Design review of a nanobody against a DUF3293 domain-containing protein

The starting design was a 119-residue nanobody modelled against a DUF3293 domain-containing protein from Burkholderiales. It sat across several target strands, the neighbouring loops and a helix. All structures and all statements about binding here came from computation, with no experimental measurement behind them.

Target sequence: MWLLEEQPSRQRQPSPQPEGFLLPESAISPSLIQAYLAADYRVDAELPFTLKVGVFSEPLAHLLQRHQSDCAAYLTACNPLGRDVGDIENAARQAELSRELKGRSLRFIDGVGLDSQSEETQKWPGEVSFLVLGLSLEASRALGRKHEQNALIWCGKDAVPQLVLLR

Starting nanobody: EVQLVESGGGLVQPGGSLRLSCAASGRTFDLYSFGWFRQAPGQEREFVALIYYSGSLTDYSDSAKGRFTISRDNAKNTVYLQMNSLKPEDTGVYFCAAGRIGSKKWGYWGQGTQVTVSS

The two are predicted to dock like this:
């Protein structure tokens, strides 16, 4: 999954951890994680809507109920590990993901991931994505790792999207 | 790759309407998101409207909301901007831009078409 990536010259806040408390750290940069948390995850449903991490989505709840699904994943095959791999490779990757979803008989809807820091004068075309209904958390992790993604968005029946880091 | 040619600009009175067209040539029109941008003399280019590759998602600048409509016709490889209730502030050169899926940038731009709104 790729979004607008800054090259920060800013210091990260230090985290003074006592020696006995070693926490696992993600291989994904903190600025990229913040971008994922702040992003708009647009869904091109019949009535389009936007998902936000940690925010209940009434339209998503209705969509899940309508299709009798207990969960949904929002993911892409584009820009593996956040690298811009160009239009031809991204189109091929997304077509492969589409084919995999169809082969599993999963319903999916077009989406566009947008950087929340897009200014009115500098709007970006966004990152193509799919909202996939009925894809379990573990199946979502497996599919995201197969396509070399840093992260995906997943929700259960509560329709509250959550960021899932894959490394 | 895609080439973009805008048309439909012209002189119109305040309150009038104008429809801009952006003809796209290339093999994969349906893989692009398209945007309209405008630039007035002495000013920076500014976003007006965007239609995503999927065809239903759109975004508009605050000044365009409620007055302008972006649409796409994939059979004709053409993007439209319907502009209603035009104001003198809408005067400028209007550019069509295209960005392919997964792109950080508007990689392709047209030459622009002039829109002039004056009494």
């Amino acid at each position: 999954m790729w979004l607008l990536e800054e090259q920060p010259s800013r210091q990260r806040q230090p985290s003074p951890q006592p020696e006995g408390f070693l926490l696992p750290e993600s291989a994904i940069s903190p600025s990229l994680i913040q971008a994922y948390l702040a992003a708009d995850y647009r869904v091109d449903a019949e009535l389009p809507f936007t998902l936000k991490v940690g925010v209940f989505s009434e339209p998503l709840a209705h969509l899940l109920q309508r299709h009798q699904s207990d969960c949904a994943a929002y993911l892409t095959a584009c820009n593996p590990l956040g690298r811009d791999v160009g239009d031809i490779e991204n189109a091929a990757r997304q077509a492969e993901l589409s084919r995999e979803l169809k082969g599993r008989s999963l319903r999916f809807i077009d989406g566009v991931g947008l950087d929340s820091q897009s200014e009115e004068t500098q709007k970006w075309p966004g990152e193509v994505s799919f909202l996939v209904l009925g894809l379990s958390l573990e199946a979502s992790r497996a599919l995201g790792r197969k396509h070399e993604q840093n992260a995906l968005i997943w929700c259960g029946k509560d329709a509250v999207p959550q960021l899932v880091l894959l490394r | 790759e895609v080439q973009l040619v805008e048309s439909g600009g012209g002189l119109v009175q305040p309150g009038g309407s104008l429809r801009l067209s952006c003809a796209a040539s290339g093999r994969t029109f349906d893989l692009y998101s398209f945007g309209w941008f405008r630039q007035a003399p002495g000013q920076e280019r500014e976003f007006v409207a965007l239609i995503y590759y999927s065809g239903s998602l759109t975004d508009y600048s605050d000044s365009a909301k409620g007055r302008f409509t972006i649409s796409r016709d994939n059979a004709k490889n053409t993007v439209y901007l319907q502009m209603n209730s035009l104001k003198p502030e809408d005067t400028g050169v209007y550019f069509c831009a295209a960005g392919r899926i997964g792109s950080k940038k508007w990689g392709y731009w047209g030459q622009g078409t002039q829109v002039t709104v004056s009494s």

Residues are numbered sequentially along each chain, without an antibody numbering scheme. The binder's CDR2 lay over target Arg42, Asp44, Asp110 and Val112. Its CDR3 reached target Asn79, Asp87 and Ala91 and the loop from Lys123 to Pro125. Each variant was compared with the baseline, the best design up to that point.

With glutamate in place of binder Ser54, the modelled interface deteriorated sharply. The serine had hydrogen-bonded to target Asp44 and rested against Asp110. The variant could not be placed reliably, but a longer, negatively charged side chain probably suited this acidic spot poorly.

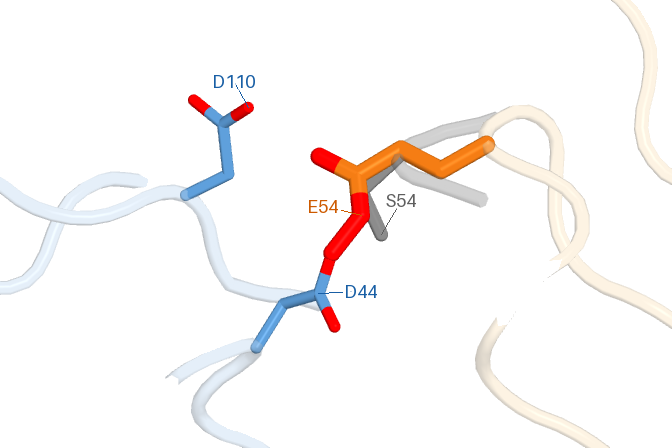
Glutamate in place of Ser54 near target Asp44 and Asp110, with the old side chain gray, the new one orange and target residues blue. Dashes in these pictures mark polar contacts in a single prediction; the text goes by what most predictions agree on, which may be fewer bonds.

Tyrosine in place of binder Leu57 ranked far lower. Leucine had nestled among target Arg42, Asp44, Pro48 and Val112. No dependable binding arrangement emerged with tyrosine, whose rigid ring may have been the wrong shape for that space.

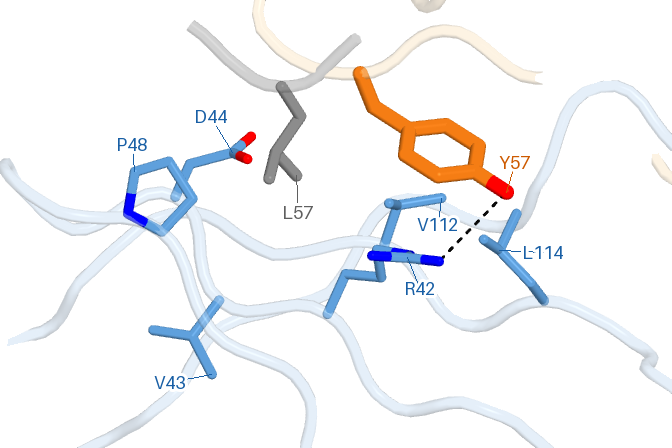
Tyrosine in place of Leu57, with target Arg42, Asp44, Pro48 and Val112.

Asparagine in place of binder Ser54 was predicted to be severely damaging, and the variant's position on the target was uncertain. Asparagine is neutral and can donate hydrogen bonds, so charge alone could not explain both results here. The space beside target Asp44 and Asp110 seemed to need something as small as serine.

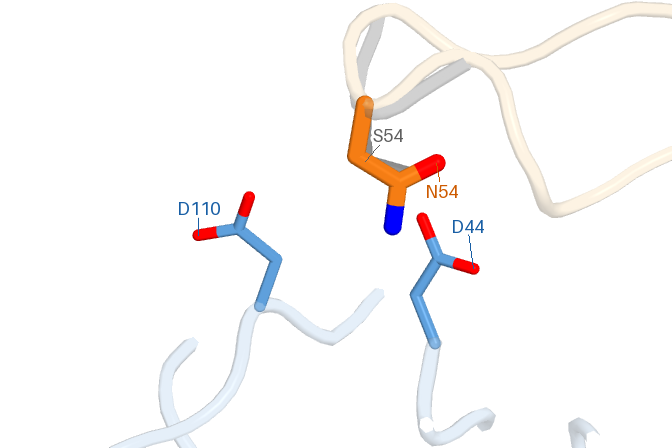
Asparagine in place of Ser54, laid onto the earlier pose beside target Asp44 and Asp110.

Predicted affinity was much lower with glutamine in place of binder Asp59. The aspartate had formed salt bridges with target Arg42 and Lys123. Glutamine gave no trustworthy model of the complex, plausibly because a neutral amide cannot balance those positive charges.

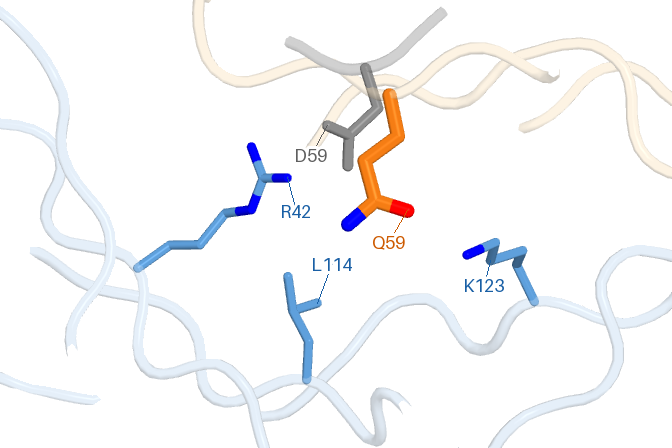
Glutamine in place of Asp59, with target Arg42, Leu114 and Lys123.

Isoleucine in place of binder Leu57 also ranked far lower and left the docking unresolved. It matches leucine in size and hydrophobicity but branches closer to the backbone. The fit against target Arg42, Asp44, Pro48 and Val112 therefore appeared to depend on shape.

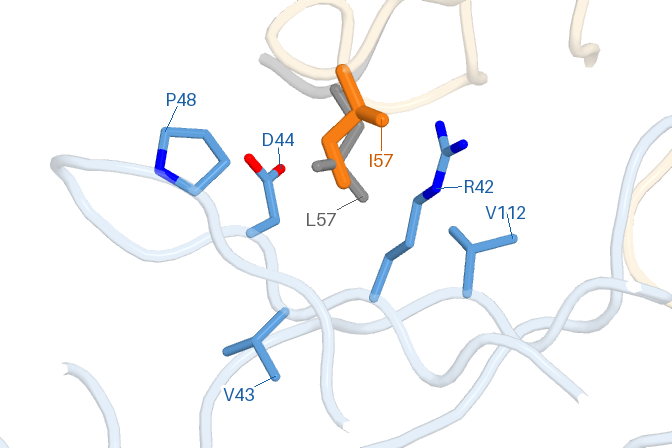
Isoleucine in place of Leu57, with target Arg42, Asp44, Pro48 and Val112.

Arginine in place of binder Leu57 made the modelled interface deteriorate greatly, with no reliable placement. Although target Asp44 offered an opposite charge, Arg42 was close too, and a long, charged chain was probably a poor substitute for leucine's compact packing.

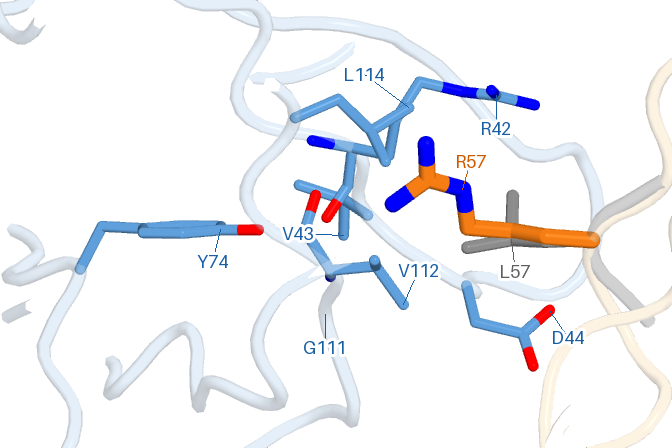
Arginine in place of Leu57, laid onto the earlier pose near target Arg42, Asp44 and Val112.

With tryptophan in place of binder Lys104, the modelled interface improved. Lysine had leaned on target Trp124, and tryptophan kept that contact while reaching Trp2 and Gln7. Elsewhere, binder Leu31 met target Ala91, Tyr32 met Asp87 and Phe47 met Glu120, while binder Ile101 left target Val128. The gain could have come from the added packing, the removal of lysine or this wider adjustment. This variant became the baseline.

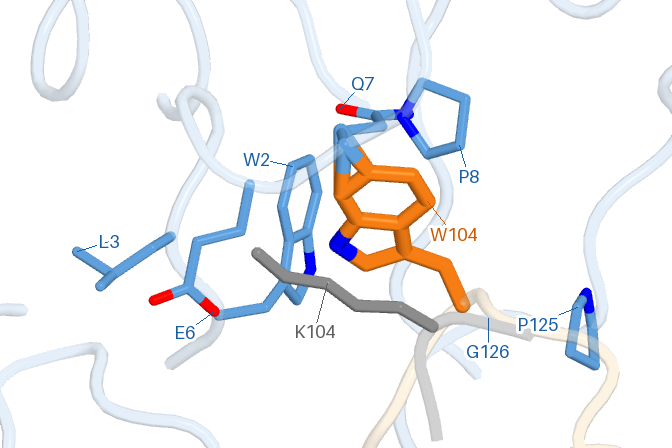
Tryptophan in place of Lys104, with target Trp2, Gln7, Pro125 and Gly126.

Methionine in place of binder Trp106 was predicted to be highly damaging. The tryptophan had lain against target Trp124 and Pro125 and hydrogen-bonded to the backbone of Lys123. Methionine has neither a flat ring nor a side-chain hydrogen-bond donor, which may be why no convincing complex was found.

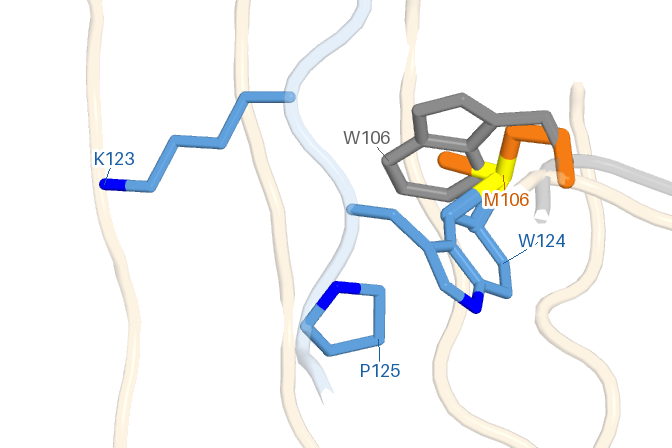
Methionine in place of Trp106, with target Lys123, Trp124 and Pro125.

Phenylalanine in place of binder Leu31 ranked lower. Both side chains touched target Ala91, but the variant lost the salt bridge from binder Asp59 to target Lys123, along with contacts from binder Phe47 and Asp62 to target Glu120. The larger ring may have tilted the nanobody enough to loosen these distant contacts.

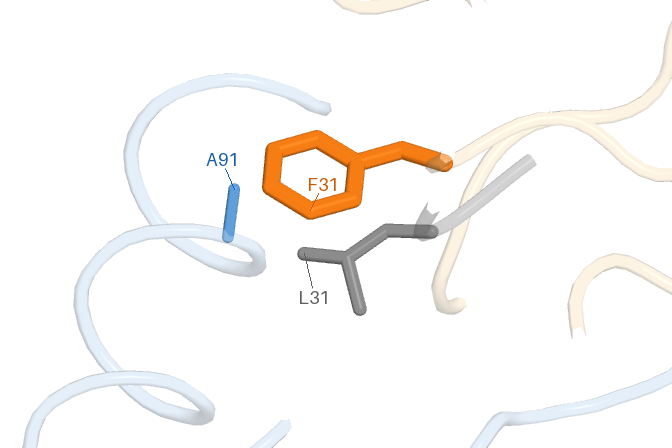
Phenylalanine in place of Leu31, beside target Ala91.

Glutamate in place of binder Ser103 gave much lower predicted affinity. Serine had only grazed target Asn79, Asp84, Pro125 and Gly126. The variant had no well-defined docking, so the cause was unclear, though extra bulk and a negative charge near Asp84 were likely liabilities.

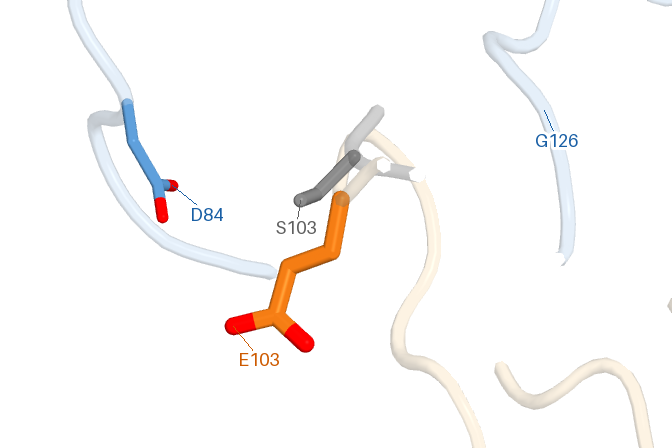
Glutamate in place of Ser103, with target Asp84 and Gly126.

The modelled interface deteriorated drastically with tryptophan in place of binder Gly99. Glycine had just brushed target Pro125, and the variant could not be positioned with confidence. There may have been no room for a large ring, or CDR3 may have needed glycine's backbone freedom.

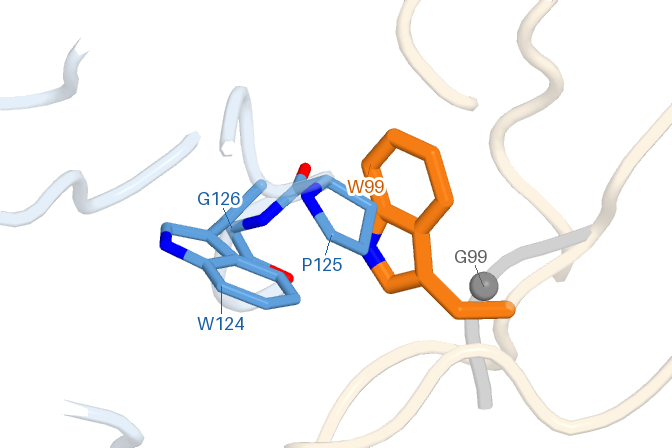
Tryptophan in place of Gly99, laid onto the earlier pose near target Trp124, Pro125 and Gly126.

Phenylalanine in place of binder Tyr53 ranked lower. The ring still covered target Asp110, Gly111, Val112 and Val128, but the baseline's hydrogen bonds to the backbone of Gly111 and Ser129 disappeared. Since the packing partners were unchanged, the tyrosine hydroxyl appeared to make a contribution of its own.

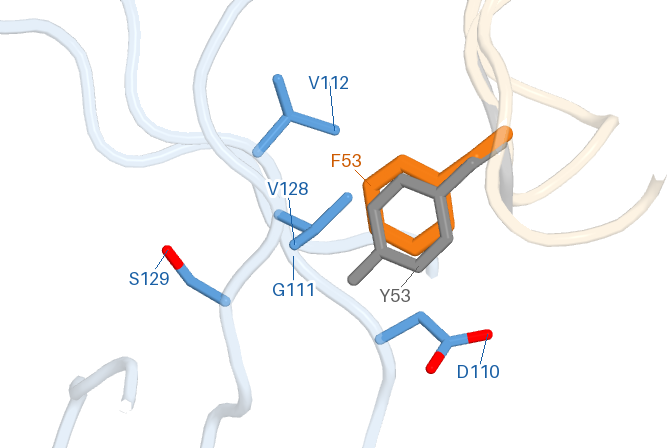
Phenylalanine in place of Tyr53, with target Asp110, Gly111, Val112, Val128 and Ser129.

Arginine in place of binder Ile101 was predicted to be very damaging. In the baseline, isoleucine sat against target Asp87, Asn90 and Ala91, with backbone hydrogen bonds to Asp87 and Asn90. Arginine yielded no credible placement, suggesting that a compact fit to this helix mattered more than a possible charge pair with Asp87.

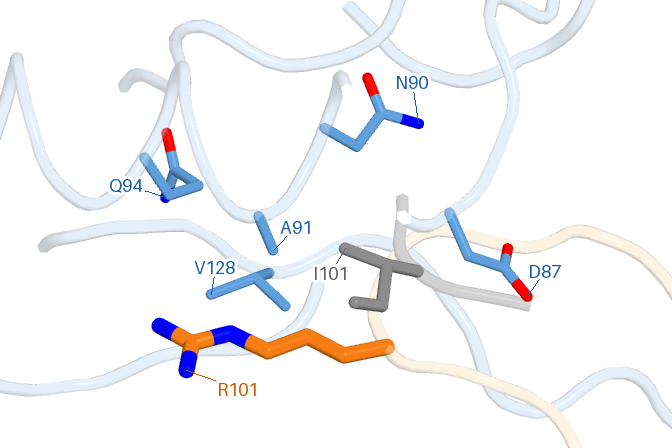
Arginine in place of Ile101, with target Asp87, Asn90 and Ala91.

Aspartate in place of binder Trp104 was predicted to be advantageous. It gave up the packing against target Trp2, Gln7 and Trp124 and brought a negative charge near target Asp115, which would normally be unfavorable. These contacts did not explain the gain, but they suggested that tryptophan's packing had been dispensable. The aspartate variant was carried forward as the baseline.

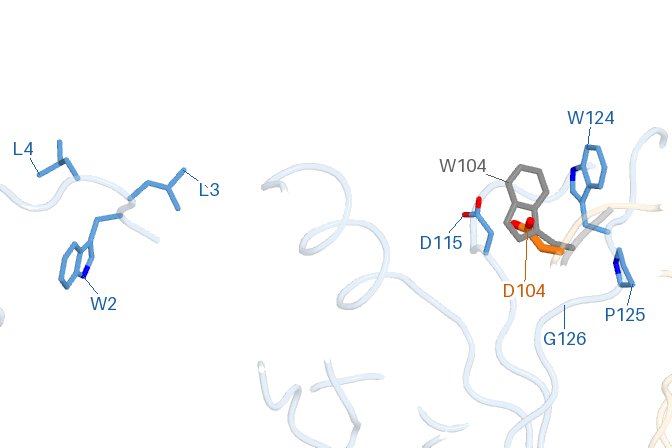
Aspartate in place of Trp104, with target Trp2, Asp115 and Trp124.

Glutamate in place of binder Ser103, tried on this new baseline, again ranked far lower. Serine had made glancing contact with target Asn79, Asp84 and the stretch from Pro125 to Glu127. Glutamate ended up loosely beside target Leu47 and Arg66, in a different binding arrangement. The acidic surroundings of the original site probably disfavored it.

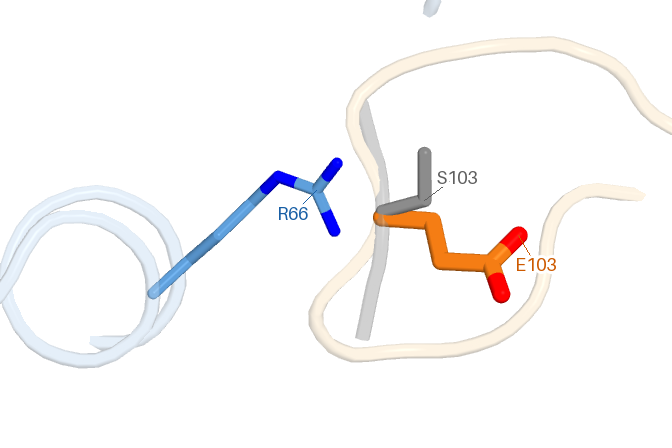
Glutamate in place of Ser103 near target Arg66, with the old binder laid onto the new pose.

Predicted affinity was lower with leucine in place of binder Ile101. The backbone hydrogen bonds survived, as did packing on target Asp87 and Ala91, but packing on Asn90 was lost. A new contact from binder Arg100 to target Asp87 did not compensate. As with arginine, the helix seemed to prefer isoleucine's shape.

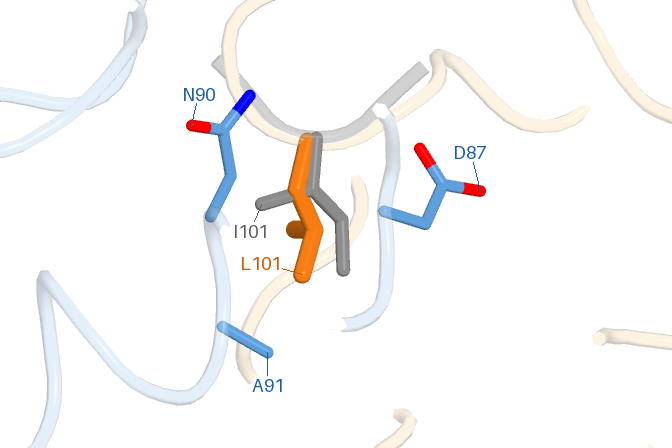
Leucine in place of Ile101, with target Asp87, Asn90 and Ala91.

With asparagine in place of binder Gly102, the modelled interface deteriorated. Asparagine kept the backbone hydrogen bond to target Asn79, added packing on Cys78, Asn79 and Glu127, and hydrogen-bonded to the backbone of Val128. However, binder Ile101 lost contact with target Ala91, and binder Tyr108 with target Asp87. Making room for the side chain may have pulled CDR3 away from the helix.

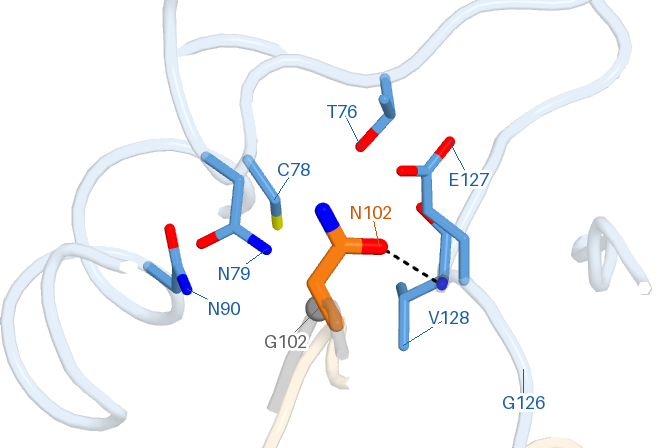
Asparagine in place of Gly102, with target Cys78, Asn79, Glu127 and Val128.

Phenylalanine in place of binder Leu57 ranked much lower, and its complex could not be modelled reliably. Leucine had packed against target Arg42, Asp44 and Pro48 in this baseline. Like tyrosine, isoleucine and arginine, phenylalanine apparently could not reproduce that fit.

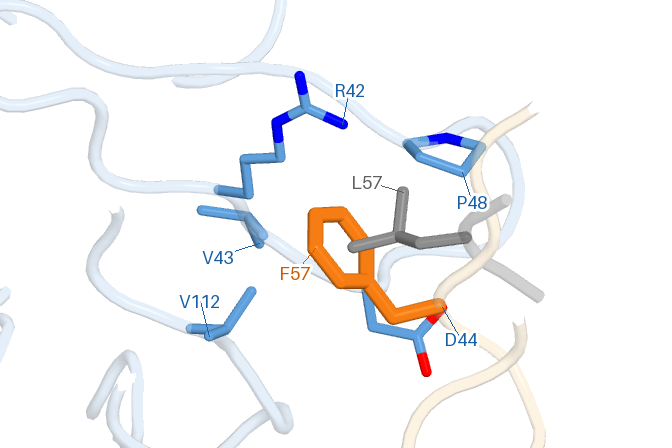
Phenylalanine in place of Leu57, with target Arg42, Asp44, Pro48 and Val112.

The best design overall differed from the start only by aspartate in place of binder Lys104. It ranked far higher than the starting design, and its predicted interface was of moderate confidence.

Final nanobody: EVQLVESGGGLVQPGGSLRLSCAASGRTFDLYSFGWFRQAPGQEREFVALIYYSGSLTDYSDSAKGRFTISRDNAKNTVYLQMNSLKPEDTGVYFCAAGRIGSDKWGYWGQGTQVTVSS

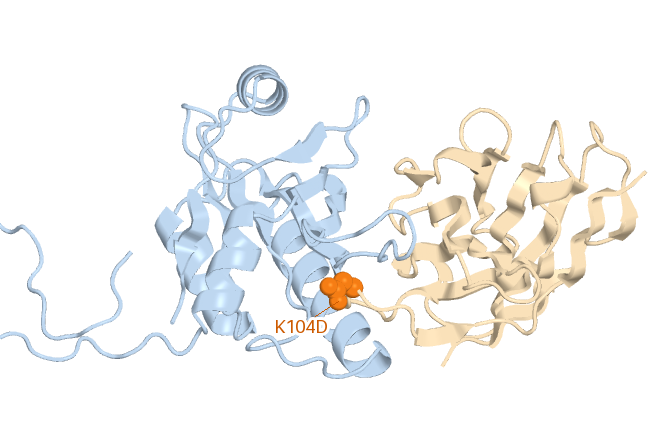
The final complex, with the target pale blue, the binder pale orange and the changed side chain, Asp104, as orange spheres.

Against this target, the predictions favored a closely fitted CDR2: tyrosine at binder position 53 to reach the target backbone, a small serine at 54 beside target Asp44, leucine at 57 against target Pro48, and a negative charge at 59 between target Arg42 and Lys123. In CDR3, they favored isoleucine at 101 on the target helix and tryptophan at 106 on target Trp124 and Pro125. Position 104 was the only one where a substitution helped, with aspartate ahead of tryptophan and lysine for reasons the contacts left open. The predictions argued against replacing the glycines at 99 and 102 with larger residues, placing glutamate at 54 or 103 near target acids, and enlarging binder Leu31. Even swaps between leucine and isoleucine at 57 and 101 were disfavored, so side-chain shape appeared to matter as well as chemical class.